Researcher: The binder covers a patch of strands and adjoining short helices on a CheW-like domain-containing protein from Bdellovibrionales.

The target sequence is: MFHEGRLKVHSEDNNTPAPAESKVSSIAERYLEIALGSEKYALPLLRVREVIAPPKVTEVPGTPAYYVGMMNLRGQVLSVIDLRKRLNITPKQEGQEAVVILEFDDVSIGAFVDSVNKVLSFSGSEVSAPPPNLNKTSAHVVGIYQSEENLVSILALEKLLDLPKIASHAA

The starting design, a 65-residue minibinder, is: PPNYSVRLPYKVRGGELTLEVSLRDKDGRIIASAELTLGDDDDDDELENLLERMFRLFNERLAAQ

Folding the sequences together gives this model.
């Protein structure tokens, strides 16, 4: 049973704003929890399209150290980056790394992570400001969410990835 | 090669956002799948539990390689 695609009052006495905006707000409160090194991070679930085993990646000379190269995913060529290297985090020595396929308006990219754990749901009211510190990693964090198990850093995904620069390497 | 994947495409049906989740083998065959419509209050725990289970299966299959 669903509330209709209209706002929470479709079949009720109250008529509130458009259902599409409400549904988008619901997905915007969901995140994919990943591990980078020994720390937990969150990516907007809305941007995640696929999680795969590490693929064959073709290196591209003259790219930044965090740029792993290019991969072929079912006929589509994608840039692949390493989030551990992008954030100066030492990759975890044990466990099985994965690649998260992220989709943006103009481009899809692959991102190596140490693990993909679970989905979290939290609202903006549950997010704390990131602590001020000298760590470059915190410059790419928009907030902190306290889960039952540990702190989870929410990544400023689009700024972190610098999409125009990454796309230029695929050209 | 690889290997397992978890796909999470979204679609719109009747003005609703639906997340179609599948765990697939290297040939693209579905090992497990589910469909969740976003915005149902009861679905928050179900979504979290489902995806946790699918990622656990993915990670277990990947480690067994």
């Amino acid at each position: 049973m669903f509330h209709e695609g209209r706002l929470k009052v479709h079949s009720e006495d109250n008529n509130t704003p458009a259902p599409a905006e409400s549904k988008v707000s619901s997905i915007a409160e969901r995140y994919l929890e990943i591990a980078l090194g020994s720390e937990k991070y969150a990516l907007p679930l809305l941007r995640v399209r696929e999680v795969i085993a590490p693929p064959k990646v073709t290196e591209v000379p003259g790219t930044p150290a965090y740029y792993v190269g290019m991969m072929n995913l079912r006929g589509q060529v994608l840039s692949v980056i390493d989030l551990r290297k992008r954030l100066n985090i030492t990759p975890k020595q044990e466990g099985q790394e994965a690649v998260v396929i992220l989709e943006f308006d103009d481009v899809s990219i692959g991102a190596f992570v140490d693990s993909v754990n679970k989905v979290l749901s939290f609202s903006g009211s549950e997010v704390s400001a990131p602590p001020p510190n000298l760590n470059k990693t915190s410059a790419h964090v928009v907030g902190i969410y306290q889960s039952e198990e540990n702190l989870v850093s929410i990544l400023a995904l689009e700024k972190l990835l610098d999409l125009p620069k990454i796309a230029s390497h695929a050209a | 090669p690889p290997n397992y994947s978890v796909r999470l495409p979204y679609k719109v049906r009747g003005g609703e956002l639906t997340l179609e989740v599948s765990l697939r083998d290297k040939d693209g065959r579905i090992i497990a799948s589910a469909e969740l419509t976003l915005g149902d209050d009861d679905d928050d725990d179900e979504l979290e539990n489902l995806l946790e289970r699918m990622f656990r299966l993915f990670n277990e299959r990947l480690a067994a390689q």

How do they fit together?

Modeller: All structures and binding changes here are computed, and none is confirmed by measurement. The binder's first strand and flanking loops pair with the target's backbone at Arg49, Val51 and Ala53. The binder's helix lies across the target's Leu32, Val51, Ile52, Val116 and Val119. Each variant mutates the reference, meaning the best binder design so far.

Researcher: Tag p.Arg7Asn with p.Phe55Leu as better, worse or a tie.

Modeller: Worse, by prediction. In the binder's first strand, Asn7 cannot keep arginine's salt bridge to the target's Glu50. In the helix, Leu55 retains the target's Val116 and meets Lys118, but loses Leu32 and Val51. Either change could be responsible.

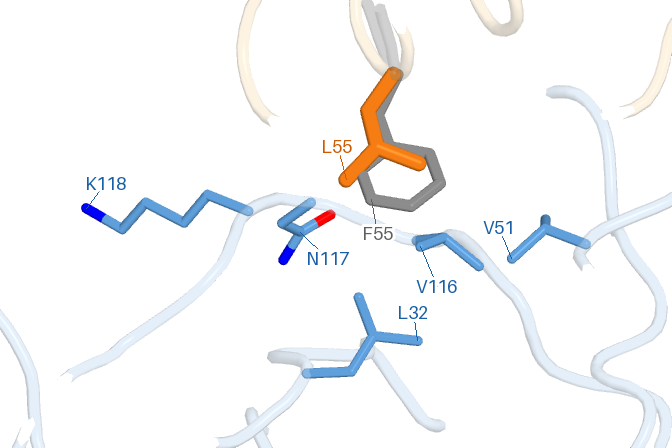
Position 55 in p.Phe55Leu, with the old side chain gray, the new one orange, and target residues including Leu32, Val51 and Val116 blue. These views use one predicted model apiece and draw its polar contacts as dashes; some don't hold up in repeat predictions, and the text doesn't count them.

Researcher: Is p.Glu16Met with p.Glu52Asp a gain or a loss?

Modeller: Seemingly neither; the prediction is a wash. Strand position 16 goes from grazing the target's Lys23 to no stable contact. On the helix, the shorter Asp52 settles against the target's Lys118 and hydrogen-bonds to the Val119 backbone, without evident benefit.

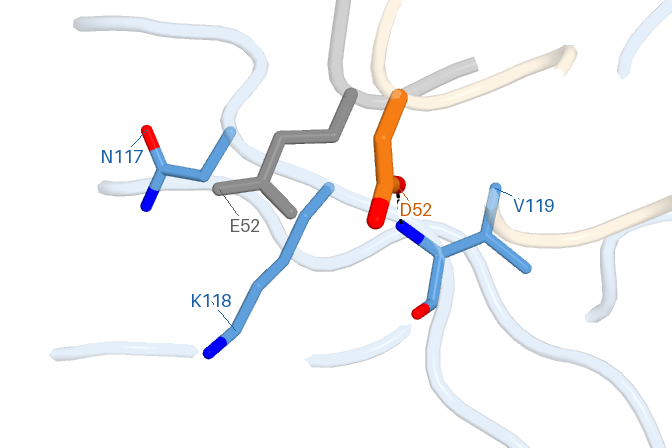
The p.Glu52Asp site with target Lys118 and Val119.

Researcher: Does p.Leu38His with p.Glu48Arg reduce affinity?

Modeller: Yes, it is predicted to. Loop residue 38 trades nonpolar contact with the target's Ile27 for contact and a hydrogen bond with Lys23. On the helix, Arg48 loses glutamate's hydrogen bonds to the target's Ser121 and only brushes Val119. Arginine's side chain donates hydrogen bonds, so it is a poor substitute for an acceptor.

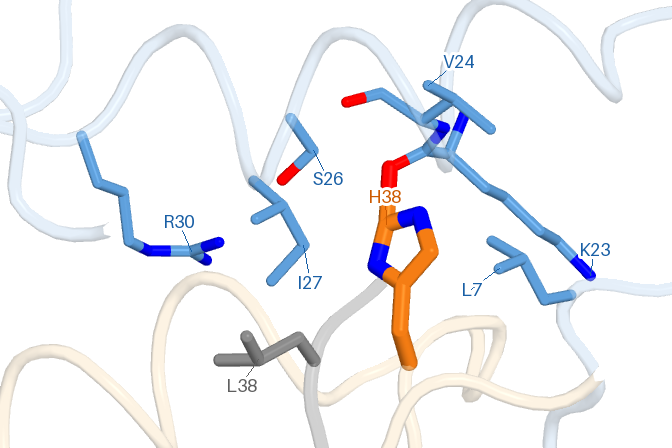
The p.Leu38His site with target Lys23 and Ile27.

Researcher: Is the p.Ser5Gln, p.Val6His variant a better binder than the reference?

Modeller: No, it is predicted to be far poorer, with no reliable placement on the target. In the reference, the binder's Ser5 rests on the target's Glu50 and Ile52, and Val6 pairs with the Val51 backbone. Larger polar residues may disturb this strand pairing.

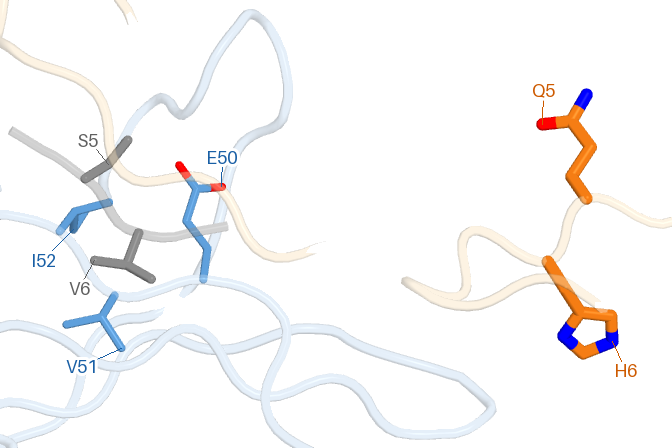
The p.Ser5Gln and p.Val6His variant laid onto the reference pose, beside target Glu50, Val51 and Ile52.

Researcher: Claim: p.Leu8Tyr with p.Phe55Gly binds about as well as the reference. True or false?

Modeller: False; it is predicted to bind far worse, and its position is uncertain. Leu8, in a binder loop, normally lies against the target's Arg49. Gly55 removes the ring covering the target's Leu32, Val51 and Val116, and glycine tends to destabilize helices, making it a plausible but unproven culprit.

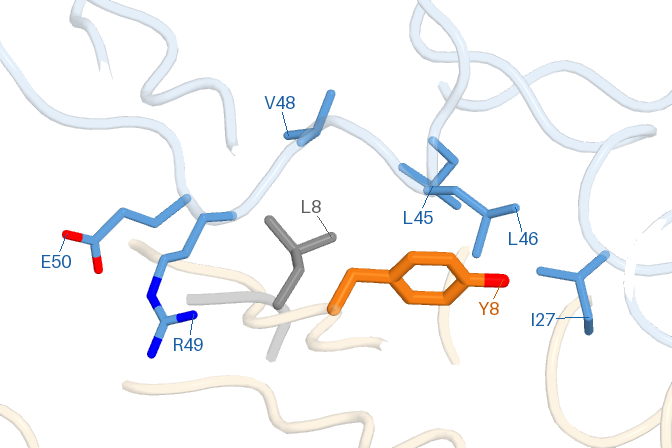
The p.Leu8Tyr site with target Leu45, Val48 and Arg49.

Researcher: Claim: p.Tyr10Ile with p.Phe58His improves on the reference. Agree or disagree?

Modeller: Disagree; modelled binding is far worse. Tyr10, in the binder's second strand, touches the target's Ile27, Leu45, Leu46 and Arg49 and hydrogen-bonds to the Leu45 backbone. Isoleucine keeps only Leu46. Helix residue Phe58 covers the target's Val51, Ile52 and Ala98, a nonpolar patch that the more polar histidine merely skims.

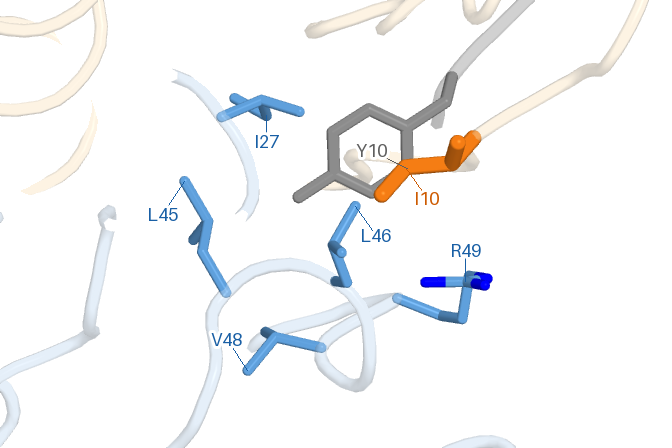
The p.Tyr10Ile site with target Ile27, Leu45, Leu46 and Arg49.

Researcher: Better, worse or a tie for p.Arg7Lys with p.Phe58Met?

Modeller: Far worse, as computed. Lys7 loses the salt bridge to the target's Glu50 yet stays near the positive Arg74, so repulsion may go uncompensated. Met58 reaches the target's Ile52 and Ala53 but gives up Val51 and Ala98. Preserving charge and hydrophobicity appears insufficient for this pair.

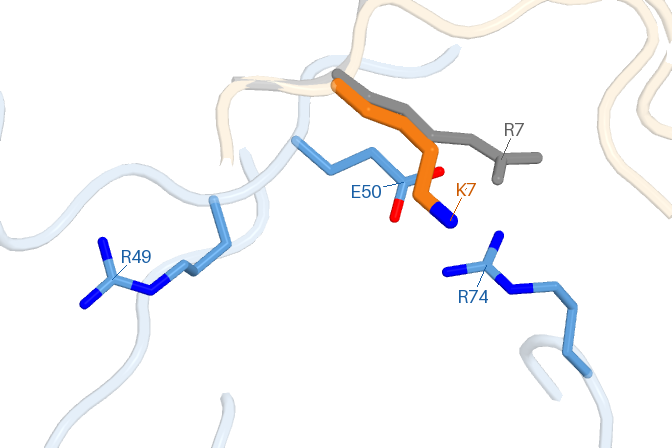
The p.Arg7Lys site with target Glu50 and Arg74.

Researcher: Does p.Leu8Asp with p.Phe58Leu gain or lose binding?

Modeller: It looks like a large loss, with no dependable predicted arrangement. Asp8 might seem suited to the target's Arg49, but it replaces nonpolar packing with a charge that is costly to bury. Leu58 also offers less surface than phenylalanine to the target's Val51, Ile52 and Ala98.

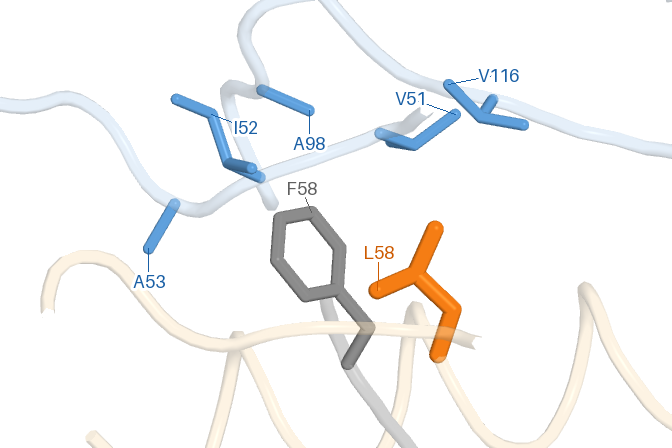
The p.Phe58Leu site with target Val51, Ile52 and Ala98.

Researcher: Does p.Leu8Tyr with p.Phe55Leu lower affinity?

Modeller: Yes, predicted affinity falls. Tyr8 keeps the backbone pairing with the target's Arg49 and adds contact with Leu45 and Val48, while Leu55 again leaves Leu32 and Val51. The only difference from the earlier Tyr8 variant is leucine instead of glycine at 55, so a side chain there seems to limit the damage.

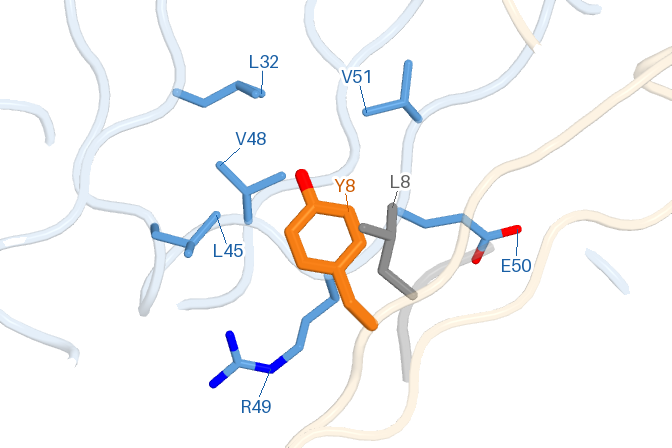
The p.Leu8Tyr site with target Leu45, Val48 and Arg49.

Researcher: Does p.Val6Asn with p.Leu47Glu make a better binder?

Modeller: No, a far poorer one by prediction, and it cannot be placed with confidence. Asparagine favors strands less than valine does, which may loosen pairing with the target's Val51. Helix residue Leu47 normally rests on the target's Arg30; offering that arginine an opposite charge does not rescue the variant.

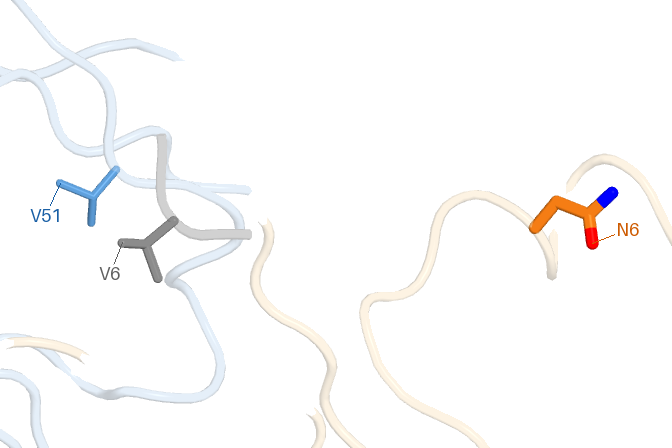
The p.Val6Asn variant laid onto the reference pose, beside target Val51.

Researcher: True or false: p.Val6Ile with p.Gly39Asp binds about equally to the reference?

Modeller: False; it is expected to bind worse. Ile6 preserves the backbone bond to the target's Val51, and loop residue Asp39 makes fuller contact with the target's Lys23 than glycine does. The binder shifts, but the contacts do not explain the loss.

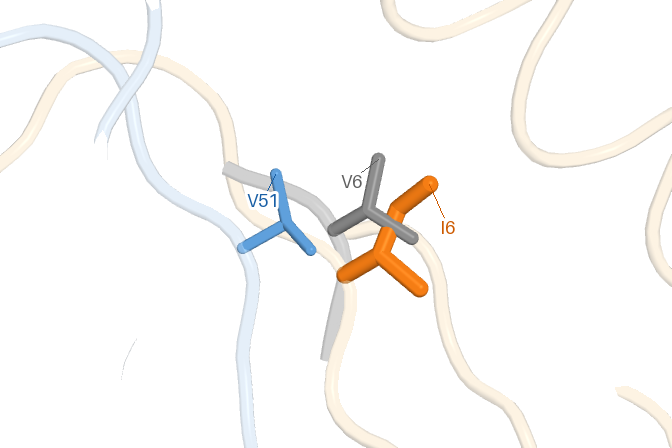
The p.Val6Ile site with target Val51.

Researcher: Agree or disagree: p.Arg7Tyr with p.Ala63Ile beats the reference?

Modeller: Disagree; predicted binding is worse. Tyr7 lies against the target's Arg49 and Glu50, while Ile63, late in the helix, gains contact with the target's Gln96. That extra packing may not repay the lost Glu50 salt bridge.

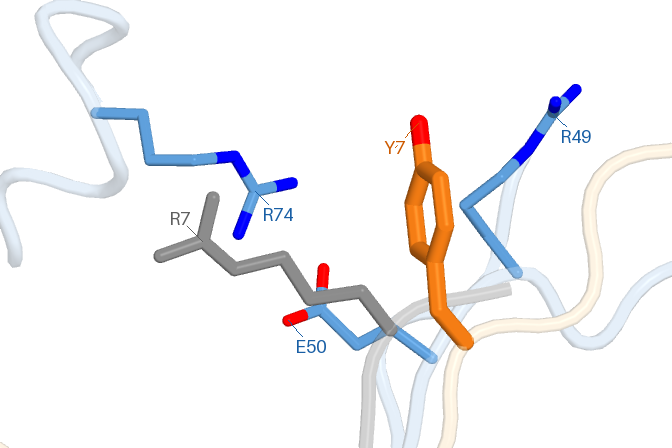
The p.Arg7Tyr site with target Arg49, Glu50 and Arg74.

Researcher: How would you tag p.Leu38Val with p.Phe55Leu?

Modeller: A predicted tie. Val38 still touches the target's Ile27, and Leu55 again sits on Val116 and Lys118. The binder shifts and sheds contacts with the target's Ala53 and Arg30, apparently at little net cost. Leucine can thus be tolerated at 55, which turns suspicion toward its earlier partners, Asn7 and Tyr8.

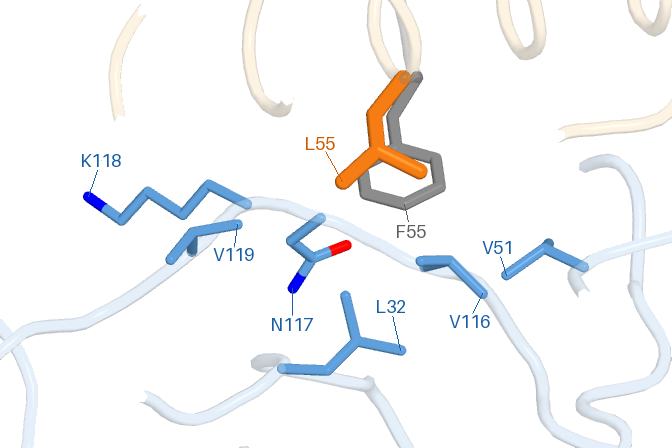
The p.Phe55Leu site with target Leu32, Val51, Val116 and Lys118.

Researcher: Is p.Ser5Ala with p.Leu8Phe a gain or a loss?

Modeller: A predicted gain, and it becomes the reference. Ala5 keeps the target's Ile52 but leaves Glu50. Phe8 retains the Arg49 pairing and extends onto the target's Leu45 and Val48, while the binder's Phe58 picks up Ala53. A nonpolar ring plausibly suits this patch. Tyr8 reaches the same residues in a weaker variant, though, so its hydroxyl or the accompanying mutations may make the difference.

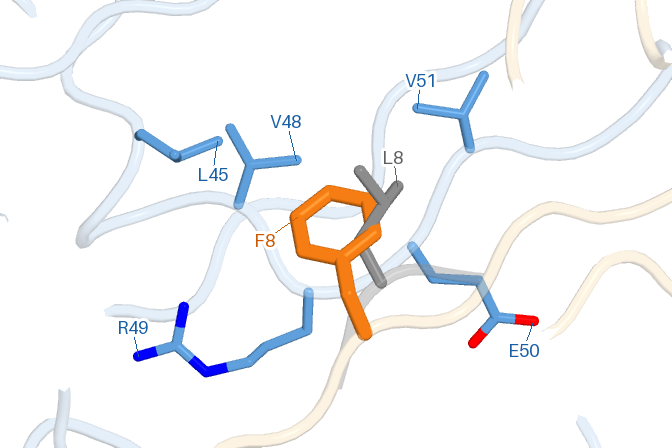
The p.Leu8Phe site with target Leu45, Val48 and Arg49.

Researcher: Does adding p.Leu50Thr and p.Glu52Asn reduce affinity?

Modeller: No, predicted affinity rises, and both helix mutations join the reference. Thr50 gives up a faint contact with the target's Phe2. Asn52 stays on the target's Lys118 and adds a hydrogen bond to the Val119 backbone. The binder also shifts, and its Asp44 gains hydrogen bonds to the target's Ser26 and Arg30. Asp52 makes a Val119 bond too in a variant that only ties, so that bond may not be the whole explanation.

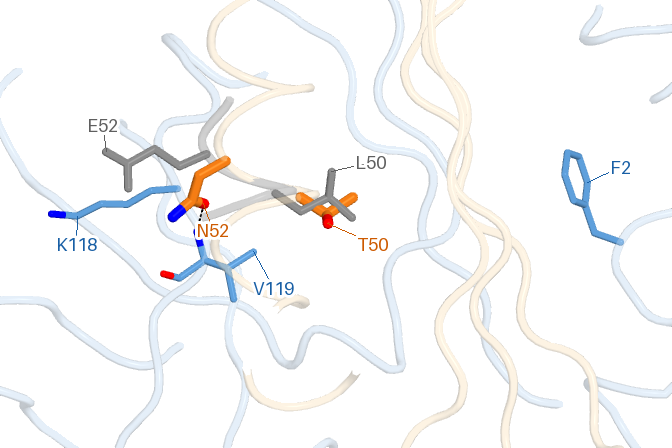
The p.Glu52Asn and p.Leu50Thr sites with target Phe2, Lys118 and Val119.

Researcher: Is p.Arg7Lys with p.Leu51Trp better than this reference?

Modeller: No, it is modelled as far poorer. Lys7 again lacks the salt bridge to the target's Glu50. Helix residue Trp51 touches the target's Leu45 and Val119 just as leucine does, but its bulk may strain the fit. The binder's Phe8 also loses its backbone pairing with the target's Arg49.

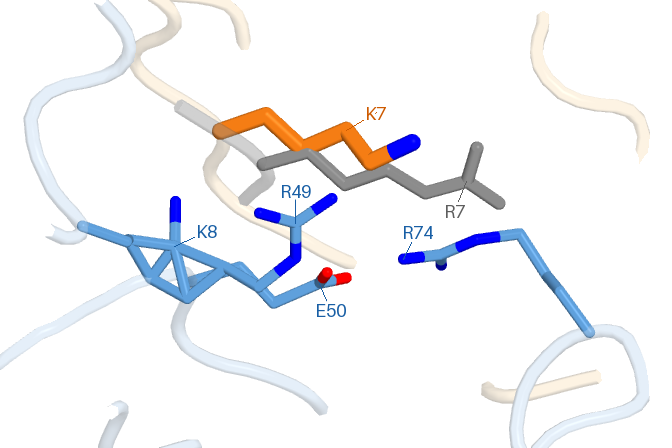
The p.Arg7Lys site with target Glu50 and Arg74.

Researcher: Claim: p.Leu38Ile with p.Leu62Ile binds about as well as the reference. True or false?

Modeller: True, by prediction, and the reference stays. Ile38 keeps the target's Ile27, while helix residue Ile62 retains Gln96 but loses Ala53. The binder's Asp44 loses its new hydrogen bonds too, suggesting they are not essential.

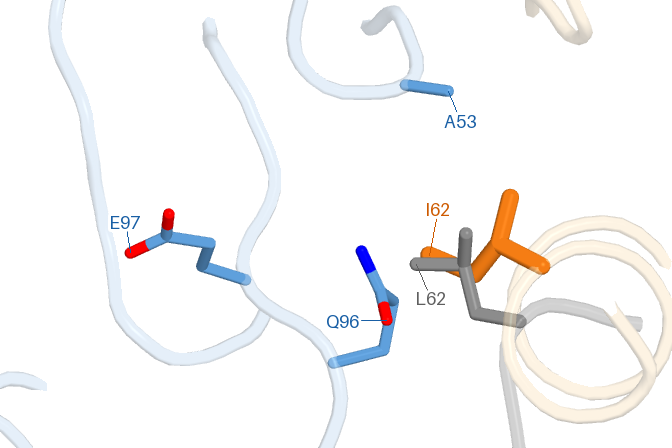
The p.Leu62Ile site with target Ala53 and Gln96.

Researcher: Claim: p.Glu48Thr with p.Phe55Tyr is the better binder. Do you agree?

Modeller: I disagree; computed binding is far worse. Thr48 hydrogen-bonds to the target's Arg30 but abandons Val119 and Ser121. Tyr55 keeps phenylalanine's contacts and adds the target's Val119, yet brings a hydroxyl into nonpolar surroundings. Either could be costly.

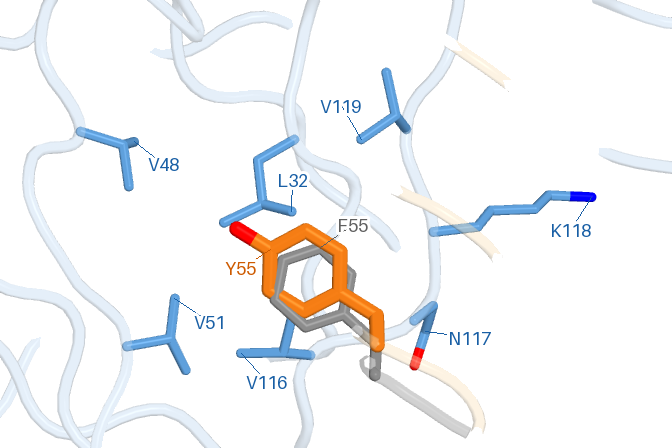
The p.Phe55Tyr site with target Leu32, Val51, Val116 and Val119.

Researcher: Tag p.Glu20Asp with p.Leu38Val: better, worse or a tie?

Modeller: A tie in the predictions, leaving the reference unchanged. Strand position 20 has no lasting target contact either way, and Val38 preserves contact with the target's Ile27. Some contacts with the target's Arg30 and the Ser121 backbone disappear without clear penalty.

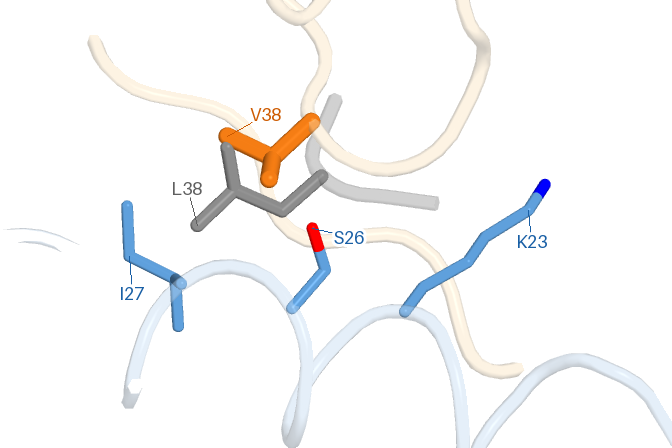
The p.Leu38Val site with target Lys23, Ser26 and Ile27.

Researcher: Which design comes out best overall?

Modeller: The one carrying p.Ser5Ala, p.Leu8Phe, p.Leu50Thr and p.Glu52Asn. It is predicted to bind far better than the start, with a confidently modelled interface.

Its sequence is: PPNYAVRFPYKVRGGELTLEVSLRDKDGRIIASAELTLGDDDDDDELENTLNRMFRLFNERLAAQ

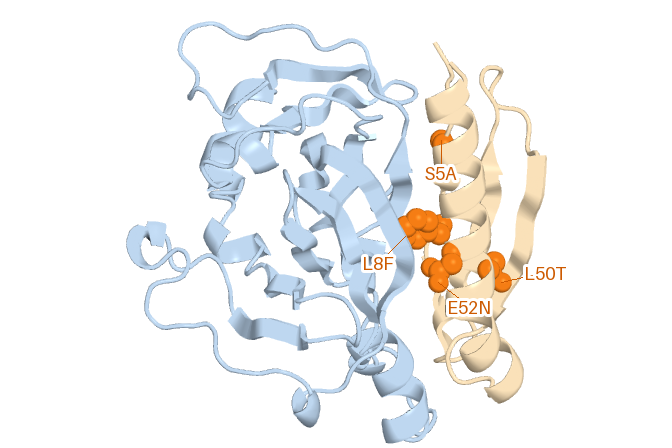
The final complex, with the target pale blue, the binder pale orange, and side chains that differ from the start as orange spheres.

Researcher: What does this target want from a binder?

Modeller: The predictions favor backbone pairing along the target's Arg49 to Ala53, with small Ala5, strand-forming Val6, and Arg7 bridging to the target's Glu50. They favor binder aromatics on nonpolar patches: Phe8 on the target's Leu45 and Val48, Tyr10 by Ile27 and Leu45, and Phe58 on Val51, Ile52 and Ala98.

Along the helix, they favor Leu51 and Phe55 against the target's Val119 and Val116 respectively, though leucine can serve at 55. Glu48 and Asn52 supply hydrogen bonds to the target's Ser121 and Val119, and Thr50 accompanies Asn52. Binder position 38 accepts leucine, isoleucine or valine.

They disfavor replacing the binder's Arg7, Tyr10, Glu48 or Phe58, polar residues at 6 or 8, tryptophan at 51, and glycine or tyrosine at 55. Because the mutations come in pairs, each single-position preference remains an inference.